Designing a minibinder for a durian SKP1-like protein

The target is an SKP1-like protein from Durio zibethinus: MLSSKKSRVLKIKTSDNEIFEVEEAVATMSKTIKIMAEDCSGEVIPLNNVHSTIFARVIEWCKKHVDDGEDLEYYKGALKNWDATFFEVDQAVLYHLLTAANSLDIKPLLHQGCQRFVDMINGKTVEEIRQLLHIKNDFTNEEEDETLKKLWSSVMGMNSFILL

The starting binder is: NEEEEKKEIAKKYIKTILFLIRVLIYLAEQQGDKDSLKKVKKIQRLVIYVIKQYKDDLEKLIELLQIIIYMLKVILQQLEKKQEKKEQ

Co-folded model of the target and the binder:
């Protein structure tokens, strides 16, 4: 009967008003949720910017990675394979996972998602990537060059060694 | 005020991104890593588009700039791993 580690369950409400009941250890892999849980003792934690379908994927990843056990060679190998399979998603899902991981401050998830995105870039044109991110390109070549010069001038004019 | 703070955060992230891009281009050229160089240059163009598209939506701008910073850090890690393999 005795469990060496019992954790309470947090109630989390997504942007589409779905309620998730998540073990505290799993949910607090998100620093955002950890902070909100400390502020909202016992209450439902609202996530106004994460849809339930994406949050379910985030929690799936967190459940897989919450283990604070030993860093065994075999376990790490199996986990790397699982991670690779987890990110075999269409590009829209990948984008939403990135924004959710960033908003929820889950750095290891964000890092893995960015790795997948960066590896994908070589196979896509800038136009394809821009469309994935819903970014309108209405620059002429001259406007693009002038904007880049303007950005560099702004950065250099603000004393670039302060930029660290 | 909150709007002014977000403008300063966005400026800081843009400066960080431009600095990282310069460093990564230099490193990729030094290693002869054309694939990494192409990635960084594509991201450089995306930064321009992100700024123009979201200059009036600072919350979204900051979100995307943060993601771009992480993408650049991933490329740095990939270059470091390639360098370690060459030295072995």
């Amino acid at each position: 009967m005795l469990s060496s580690k019992k954790s309470r369950v947090l109630k989390i409400k997504t942007s589409d008003n779905e309620i998730f009941e998540v073990e505290e250890a799993v949910a607090t892999m998100s620093k955002t949720i950890k902070i909100m849980a400390e502020d909202c003792s016992g209450e439902v934690i609202p996530l106004n910017n994460v849809h339930s379908t994406i949050f379910a994927r985030v929690i799936e990843w967190c459940k897989k990675h919450v283990d604070d056990g030993e860093d065994l060679e075999y376990y790490k190998g199996a986990l790397k394979n699982w991670d690779a399979t987890f990110f075999e998603v269409d590009q829209a899902v990948l984008y939403h996972l990135l924004t959710a991981a960033n908003s929820l401050d889950i750095k290891p998830l964000l890092h893995q998602g960015c790795q997948r995105f960066v590896d994908m870039i070589n196979g896509k044109t800038v136009e394809e990537i821009r469309q994935l991110l819903h970014i309108k390109n209405d620059f002429t070549n001259e406007e693009e060059d002038e904007t880049l010069k303007k950005l560099w001038s702004s950065v250099m004019g603000m004393n670039s060694f302060i930029l660290l | 005020n909150e709007e002014e703070e977000k403008k300063e955060i966005a400026k800081k992230y843009i400066k960080t991104i431009l600095f990282l891009i310069r460093v990564l281009i230099y490193l990729a050229e030094q290693q002869g890593d054309k694939d990494s160089l192409k990635k960084v240059k594509k991201i450089q163009r995306l930064v321009i588009y992100v700024i123009k598209q979201y200059k009036d939506d600072l919350e979204k701008l900051i979100e995307l700039l943060q993601i771009i910073i992480y993408m650049l850090k991933v490329i740095l890690q990939q270059l470091e791993k390639k360098q370690e393999k060459k030295e072995q």

All structures and binding outcomes here are computed predictions, not measurements.

Problem: Leu46, in the binder's second helix, rests against target Ile129 and Arg130. Does glutamine in place of Leu46 improve binding over the starting design, our first incumbent?

Solution: No, predicted binding declines sharply, and the design has no reliable docked position. In these surroundings, glutamine may not make up for leucine's hydrophobic contact. Leucine stays.

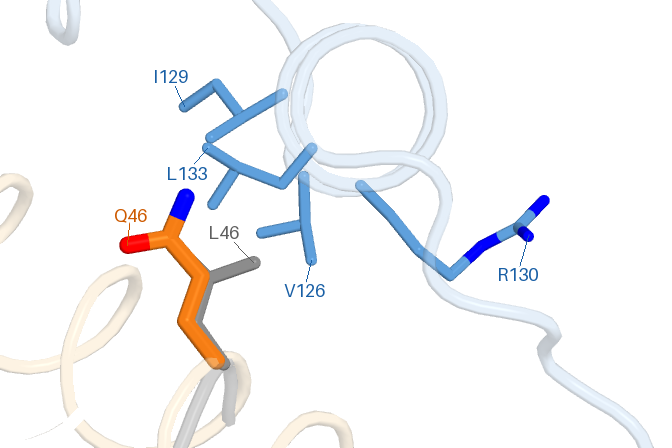
Glutamine in place of Leu46, overlaid on the earlier pose near Ile129 and Arg130, with the old side chain gray, the new one orange and target residues blue. In every panel, a dashed line is a polar contact in that particular model; the text goes by what most predictions agree on, which may be fewer bonds.

Problem: In the same helix, Arg45 touches target Val126 and forms a salt bridge with Glu144, while Ile48 meets target Phe139, Thr147 and Leu148. Could glutamate in place of Arg45, with phenylalanine in place of Ile48, weaken the interaction?

Solution: Yes, the pair is predicted to weaken it, leaving the docking uncertain. Glutamate might repel Glu144, or the ring might crowd its neighbors. Neither is kept.

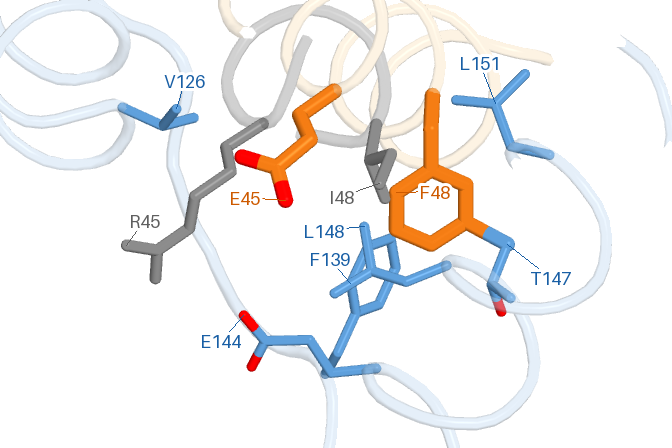
Glutamate in place of Arg45 and phenylalanine in place of Ile48, near target Phe139, Glu144 and Leu148.

Problem: Second-helix Gln53 lies along target loop residues Ile135 and Lys136, hydrogen bonding to the latter's backbone. Third-helix Gln77 hydrogen bonds to target His111. Is arginine in place of Gln53, with glutamate in place of Gln77, bad news for binding?

Solution: No, the prediction is good news, and both enter the incumbent. Glu77 keeps its hydrogen bond and also leans against His111, which may help. Arg53 stays on the loop but loses its bond and brings like charge near Lys136, so the contacts only partly explain the gain.

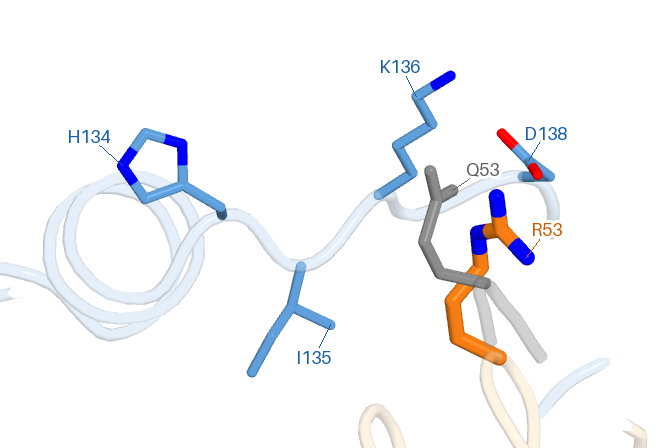
Arginine in place of Gln53, beside target Ile135, Lys136 and Asp138.

Problem: First-helix Arg22 has no consistent target contact. Second-helix Tyr49 touches target Val126, Arg130, Asn137, Phe139 and Glu144. Does lysine in place of Arg22, with arginine in place of Tyr49, improve on the incumbent?

Solution: No, predicted binding is on a par, so the incumbent stands. Lys22 reaches target Trp152, and Arg49 forms salt bridges with target Glu127 and Glu144. Lost ring contacts and repulsion from Arg130 may offset these gains.

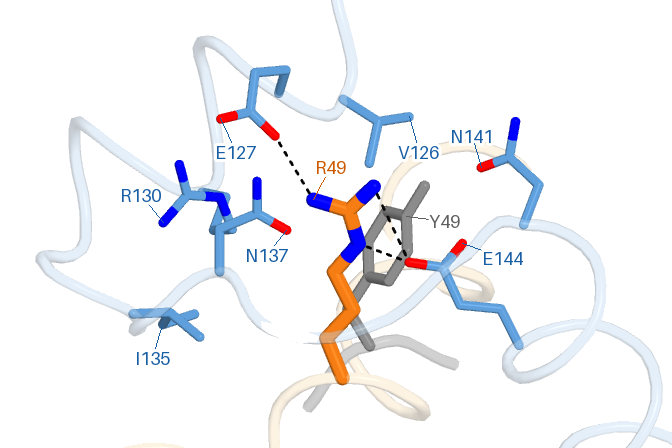
Arginine in place of Tyr49, near target Glu127, Arg130 and Glu144.

Problem: Ile43, in the binder's second helix, sits against target Ile121. Could leucine in place of Ile43 weaken the interaction?

Solution: Unlikely; it is predicted to strengthen it, and is kept. Leucine touches the same residue, so the contacts offer no explanation. Its shape may fit better, or its greater helix propensity may steady the binder.

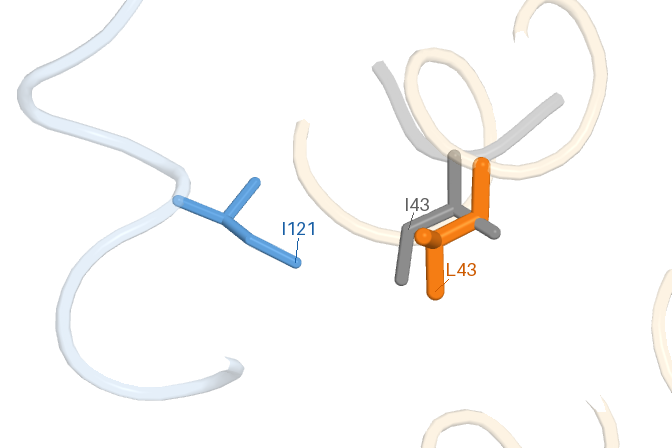
Leucine in place of Ile43, beside target Ile121.

Problem: Leu18, in the binder's first helix, touches target Trp152. Is lysine in place of Leu18 bad news for binding?

Solution: No, it is good news in the model, and carries forward. Lys18 lies against target Met156 and hydrogen bonds to its backbone. A long hydrocarbon stem with a polar tip plausibly suits a site offering both kinds of contact.

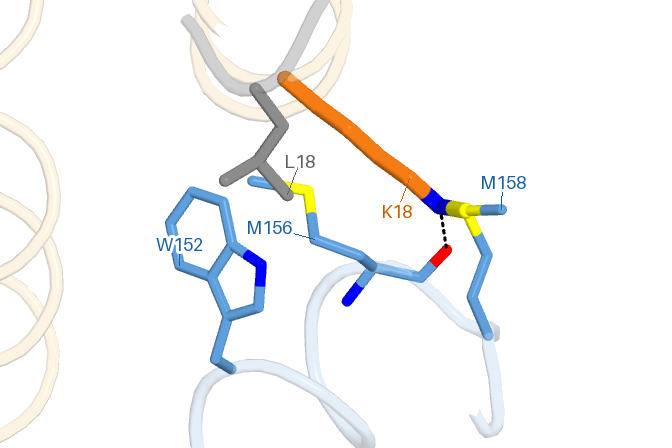
Lysine in place of Leu18, near target Trp152, Met156 and Met158.

Problem: Second-helix Val50 meets the target's loop at Ile135. Does histidine in place of Val50 improve binding?

Solution: No, predicted binding falls steeply, with no convincing docking. The larger, more polar ring probably fits poorly against this hydrophobic residue. Valine remains.

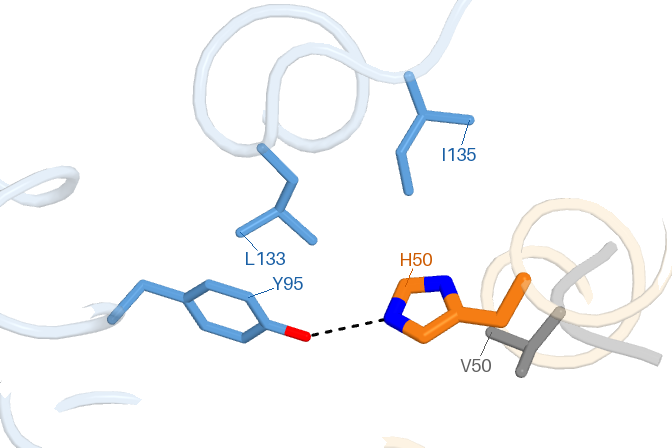
Histidine in place of Val50, near target Tyr95, Leu133 and Ile135.

Problem: Second-helix Lys42 hydrogen bonds to the backbone of target Ile121 and Lys124, and touches Ile121, Val126 and Ile129. Could leucine in place of Lys42 weaken the interaction?

Solution: Yes, weaker binding is expected, so lysine stays. Leucine still touches Val126 and Ile129, but its side chain cannot hydrogen bond, which likely costs an anchor. Binder Asp35 and Leu43 also lose their contacts with target Asn122 and Ile121, respectively.

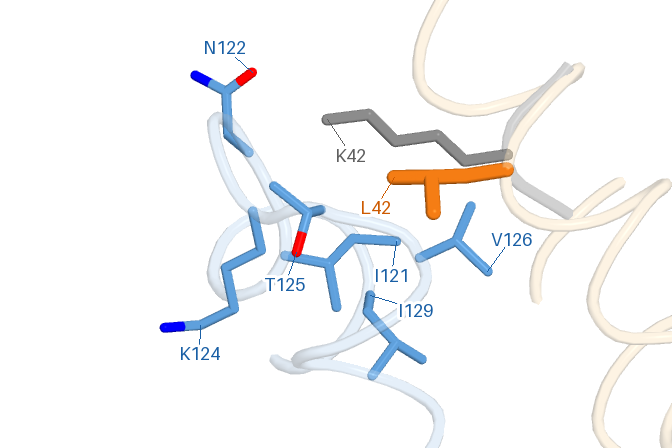
Leucine in place of Lys42, near target Ile121, Lys124, Val126 and Ile129.

Problem: Ile67, in the binder's third helix, nestles against target Leu98, Thr99 and Asn102. Is glutamate in place of Ile67 bad news for binding?

Solution: Yes, the prediction is very bad news, and no dependable pose emerges. Burying a charge beside Leu98 is probably costly. Isoleucine is retained.

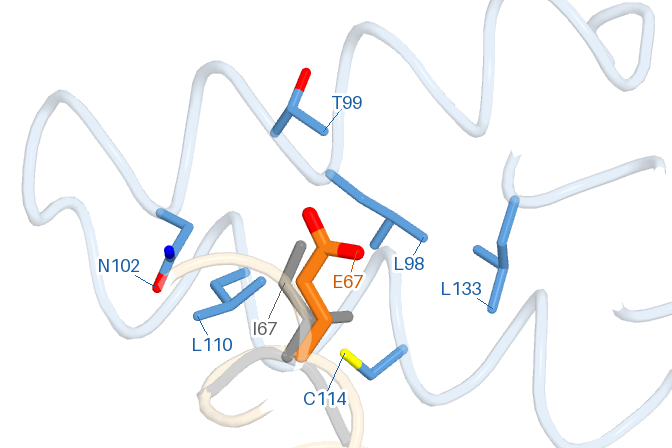
Glutamate in place of Ile67, overlaid on the earlier pose near target Leu98, Thr99 and Asn102.

Problem: Binder Arg45 now touches target Val126 and forms salt bridges with Glu144 and Asp145, while Leu46 contacts target Ile129, Arg130 and Ile135. Does histidine in place of Arg45, with glutamine in place of Leu46, improve binding?

Solution: Yes, predicted binding improves, and both are adopted. His45 keeps the Val126 contact without the salt bridges. Gln46 hydrogen bonds to the backbone of Val126 and Arg130, and touches Ile129, Arg130 and Leu133. Glutamine fared badly here earlier, so its value seems to depend on context, whether His45 or the substitutions adopted in between.

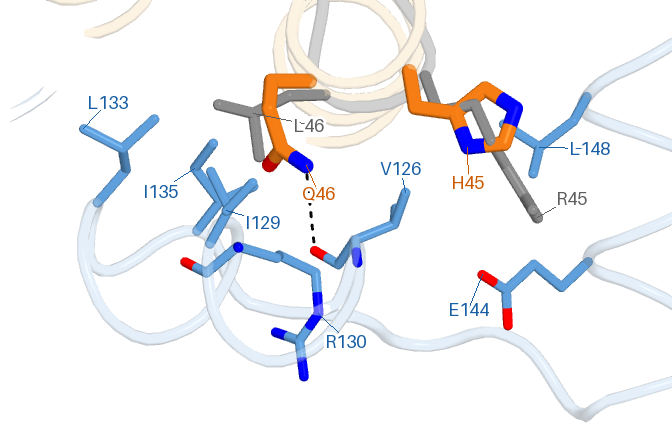
Histidine in place of Arg45 and glutamine in place of Leu46, near target Val126, Arg130 and Glu144.

Problem: Binder Arg22 now touches target Met156 and hydrogen bonds to its backbone. Second-helix Asp35 bonds to target Asn122 through its own backbone. Could tyrosine in place of Arg22, with glycine in place of Asp35, weaken the interaction?

Solution: Yes, it is predicted to weaken greatly, and the binder's placement becomes uncertain. Tyrosine may fail to reproduce arginine's bond, or glycine may loosen the helix. Both are dropped.

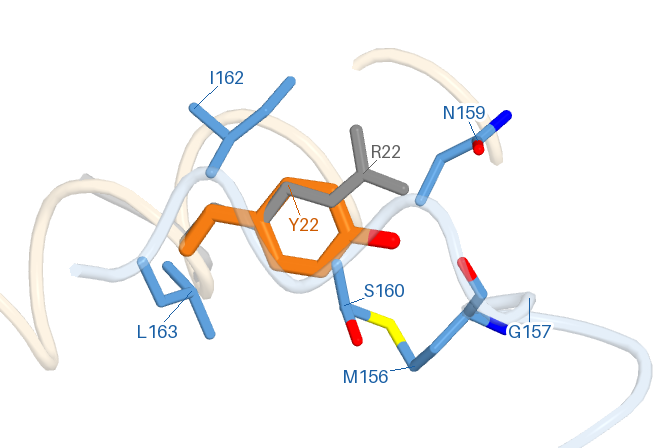
Tyrosine in place of Arg22, overlaid on the earlier pose near target Met156, Ile162 and Leu163.

Problem: Tyr70, in the binder's third helix, touches target Leu110. Is threonine in place of Tyr70 bad news for binding?

Solution: No, the computed result is good news, and threonine joins the incumbent. It touches both Leu110 and Cys114, while binder Val74 gains contact with target His111. The smaller side chain may let the helix settle closer.

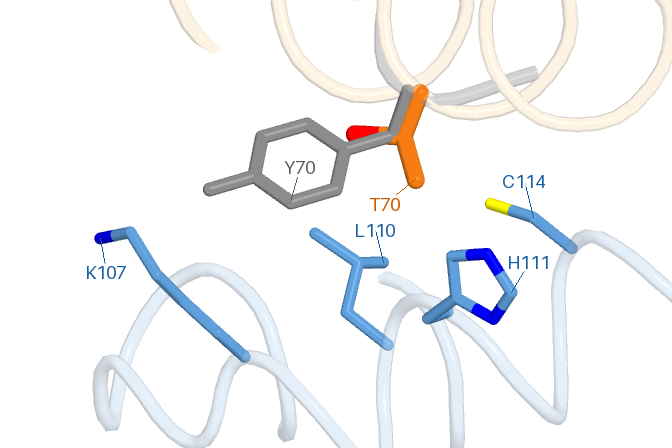
Threonine in place of Tyr70, near target Leu110, His111 and Cys114.

Problem: Second-helix Lys39 lies against target Val118, Ile121 and Asn122. Gln46 bonds to the backbone of target Val126 and Arg130. Does isoleucine in place of Lys39, with phenylalanine in place of Gln46, improve binding?

Solution: No, predicted binding is far worse, and neither is kept. Ile39 misses Val118, Phe46 touches only target Leu133, and binder Arg22 and Asp35 lose their hydrogen bonds to the target. The ring may be too bulky, though either substitution could be responsible.

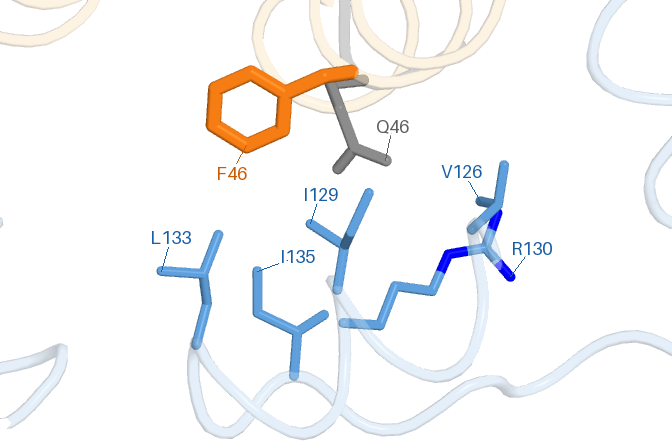
Phenylalanine in place of Gln46, near target Val126, Arg130 and Leu133.

Problem: First-helix Ile25 makes no lasting target contact, while second-helix Gln44 touches target Trp152. Could leucine in place of Ile25, with alanine in place of Gln44, weaken the interaction?

Solution: Unlikely; the pair is predicted to strengthen it, and both carry forward. Leu25 and Ala44 each touch Trp152, perhaps giving its ring a better hydrophobic seat. Binder Lys18 shifts toward target Leu151 and Ser154, hydrogen bonding to the serine.

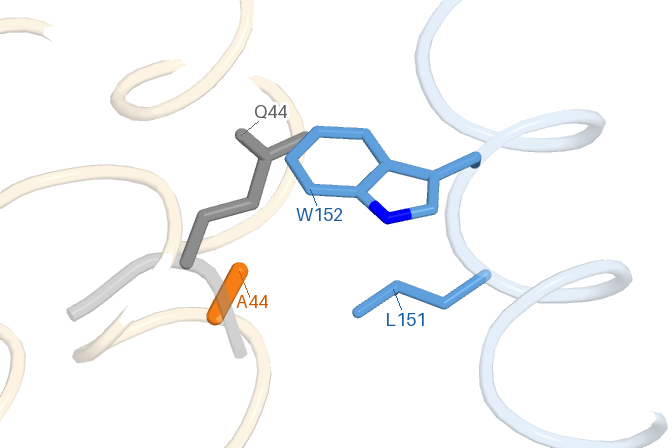
Alanine in place of Gln44, beside target Leu151 and Trp152.

Problem: Binder Arg22 now touches target Val155, Met158 and Leu163, and bonds to the backbone of Met156 and Met158. Is leucine in place of Arg22 bad news for binding?

Solution: Yes, very bad news in the model. The binder docks differently, with Leu22 against target Leu98 and Asn102. Losing the backbone bonds may release the first helix. Arginine stays.

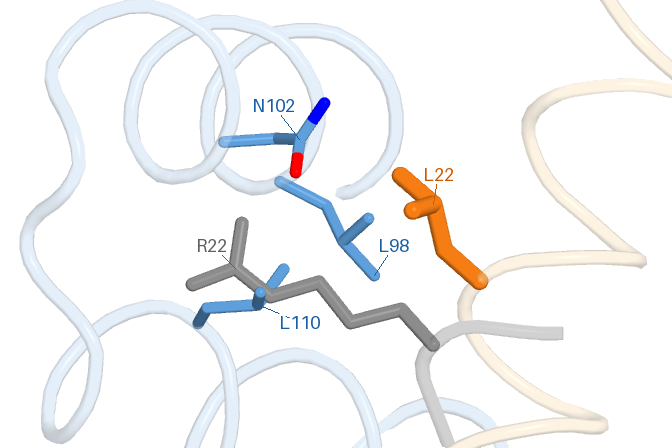
Leucine in place of Arg22, near target Leu98, Asn102 and Leu110, with the old binder overlaid on the new pose.

The best design carries Lys18, Leu25, Leu43, Ala44, His45, Gln46, Arg53, Thr70 and Glu77. It has a confidently modelled interface and is predicted to bind far better than the start.

Its sequence is: NEEEEKKEIAKKYIKTIKFLIRVLLYLAEQQGDKDSLKKVKKLAHQVIYVIKRYKDDLEKLIELLQIIITMLKVILEQLEKKQEKKEQ

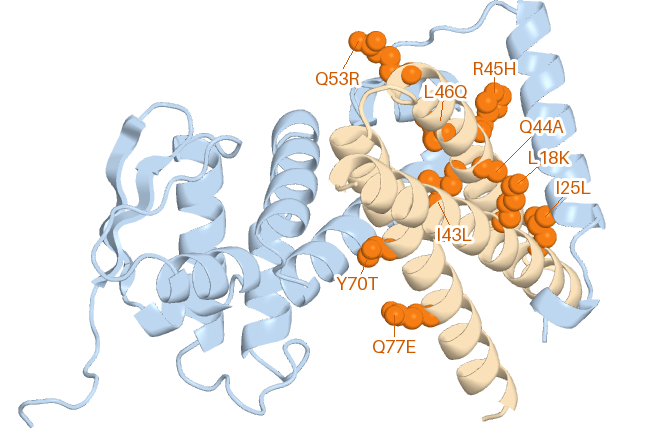
The final complex, with the target pale blue, the binder pale orange and side chains that differ from the start as orange spheres.

For this target, the predictions favor a hydrophobic center of modestly sized binder side chains: Leu43 against target Ile121, Val50 against Ile135, Ile67 against Leu98, and Thr70 against Leu110 and Cys114. Binder Leu25 and Ala44, tested only together, suit target Trp152.

They also favor polar groups that reach the target's backbone, notably binder Lys42, Arg22 and, in the later setting with His45, Gln46. Lysine is preferred to leucine at binder position 18, and the Arg53 and Glu77 pair is favored near the target's loop and His111. Extra salt bridges do not guarantee a predicted gain.

The predictions argue against histidine at binder position 50, glutamate at 67, and leucine at 22 or 42. Aromatic rings at 22, 46 and 48 and glutamate at 45 also look risky, though each was tried only alongside another substitution.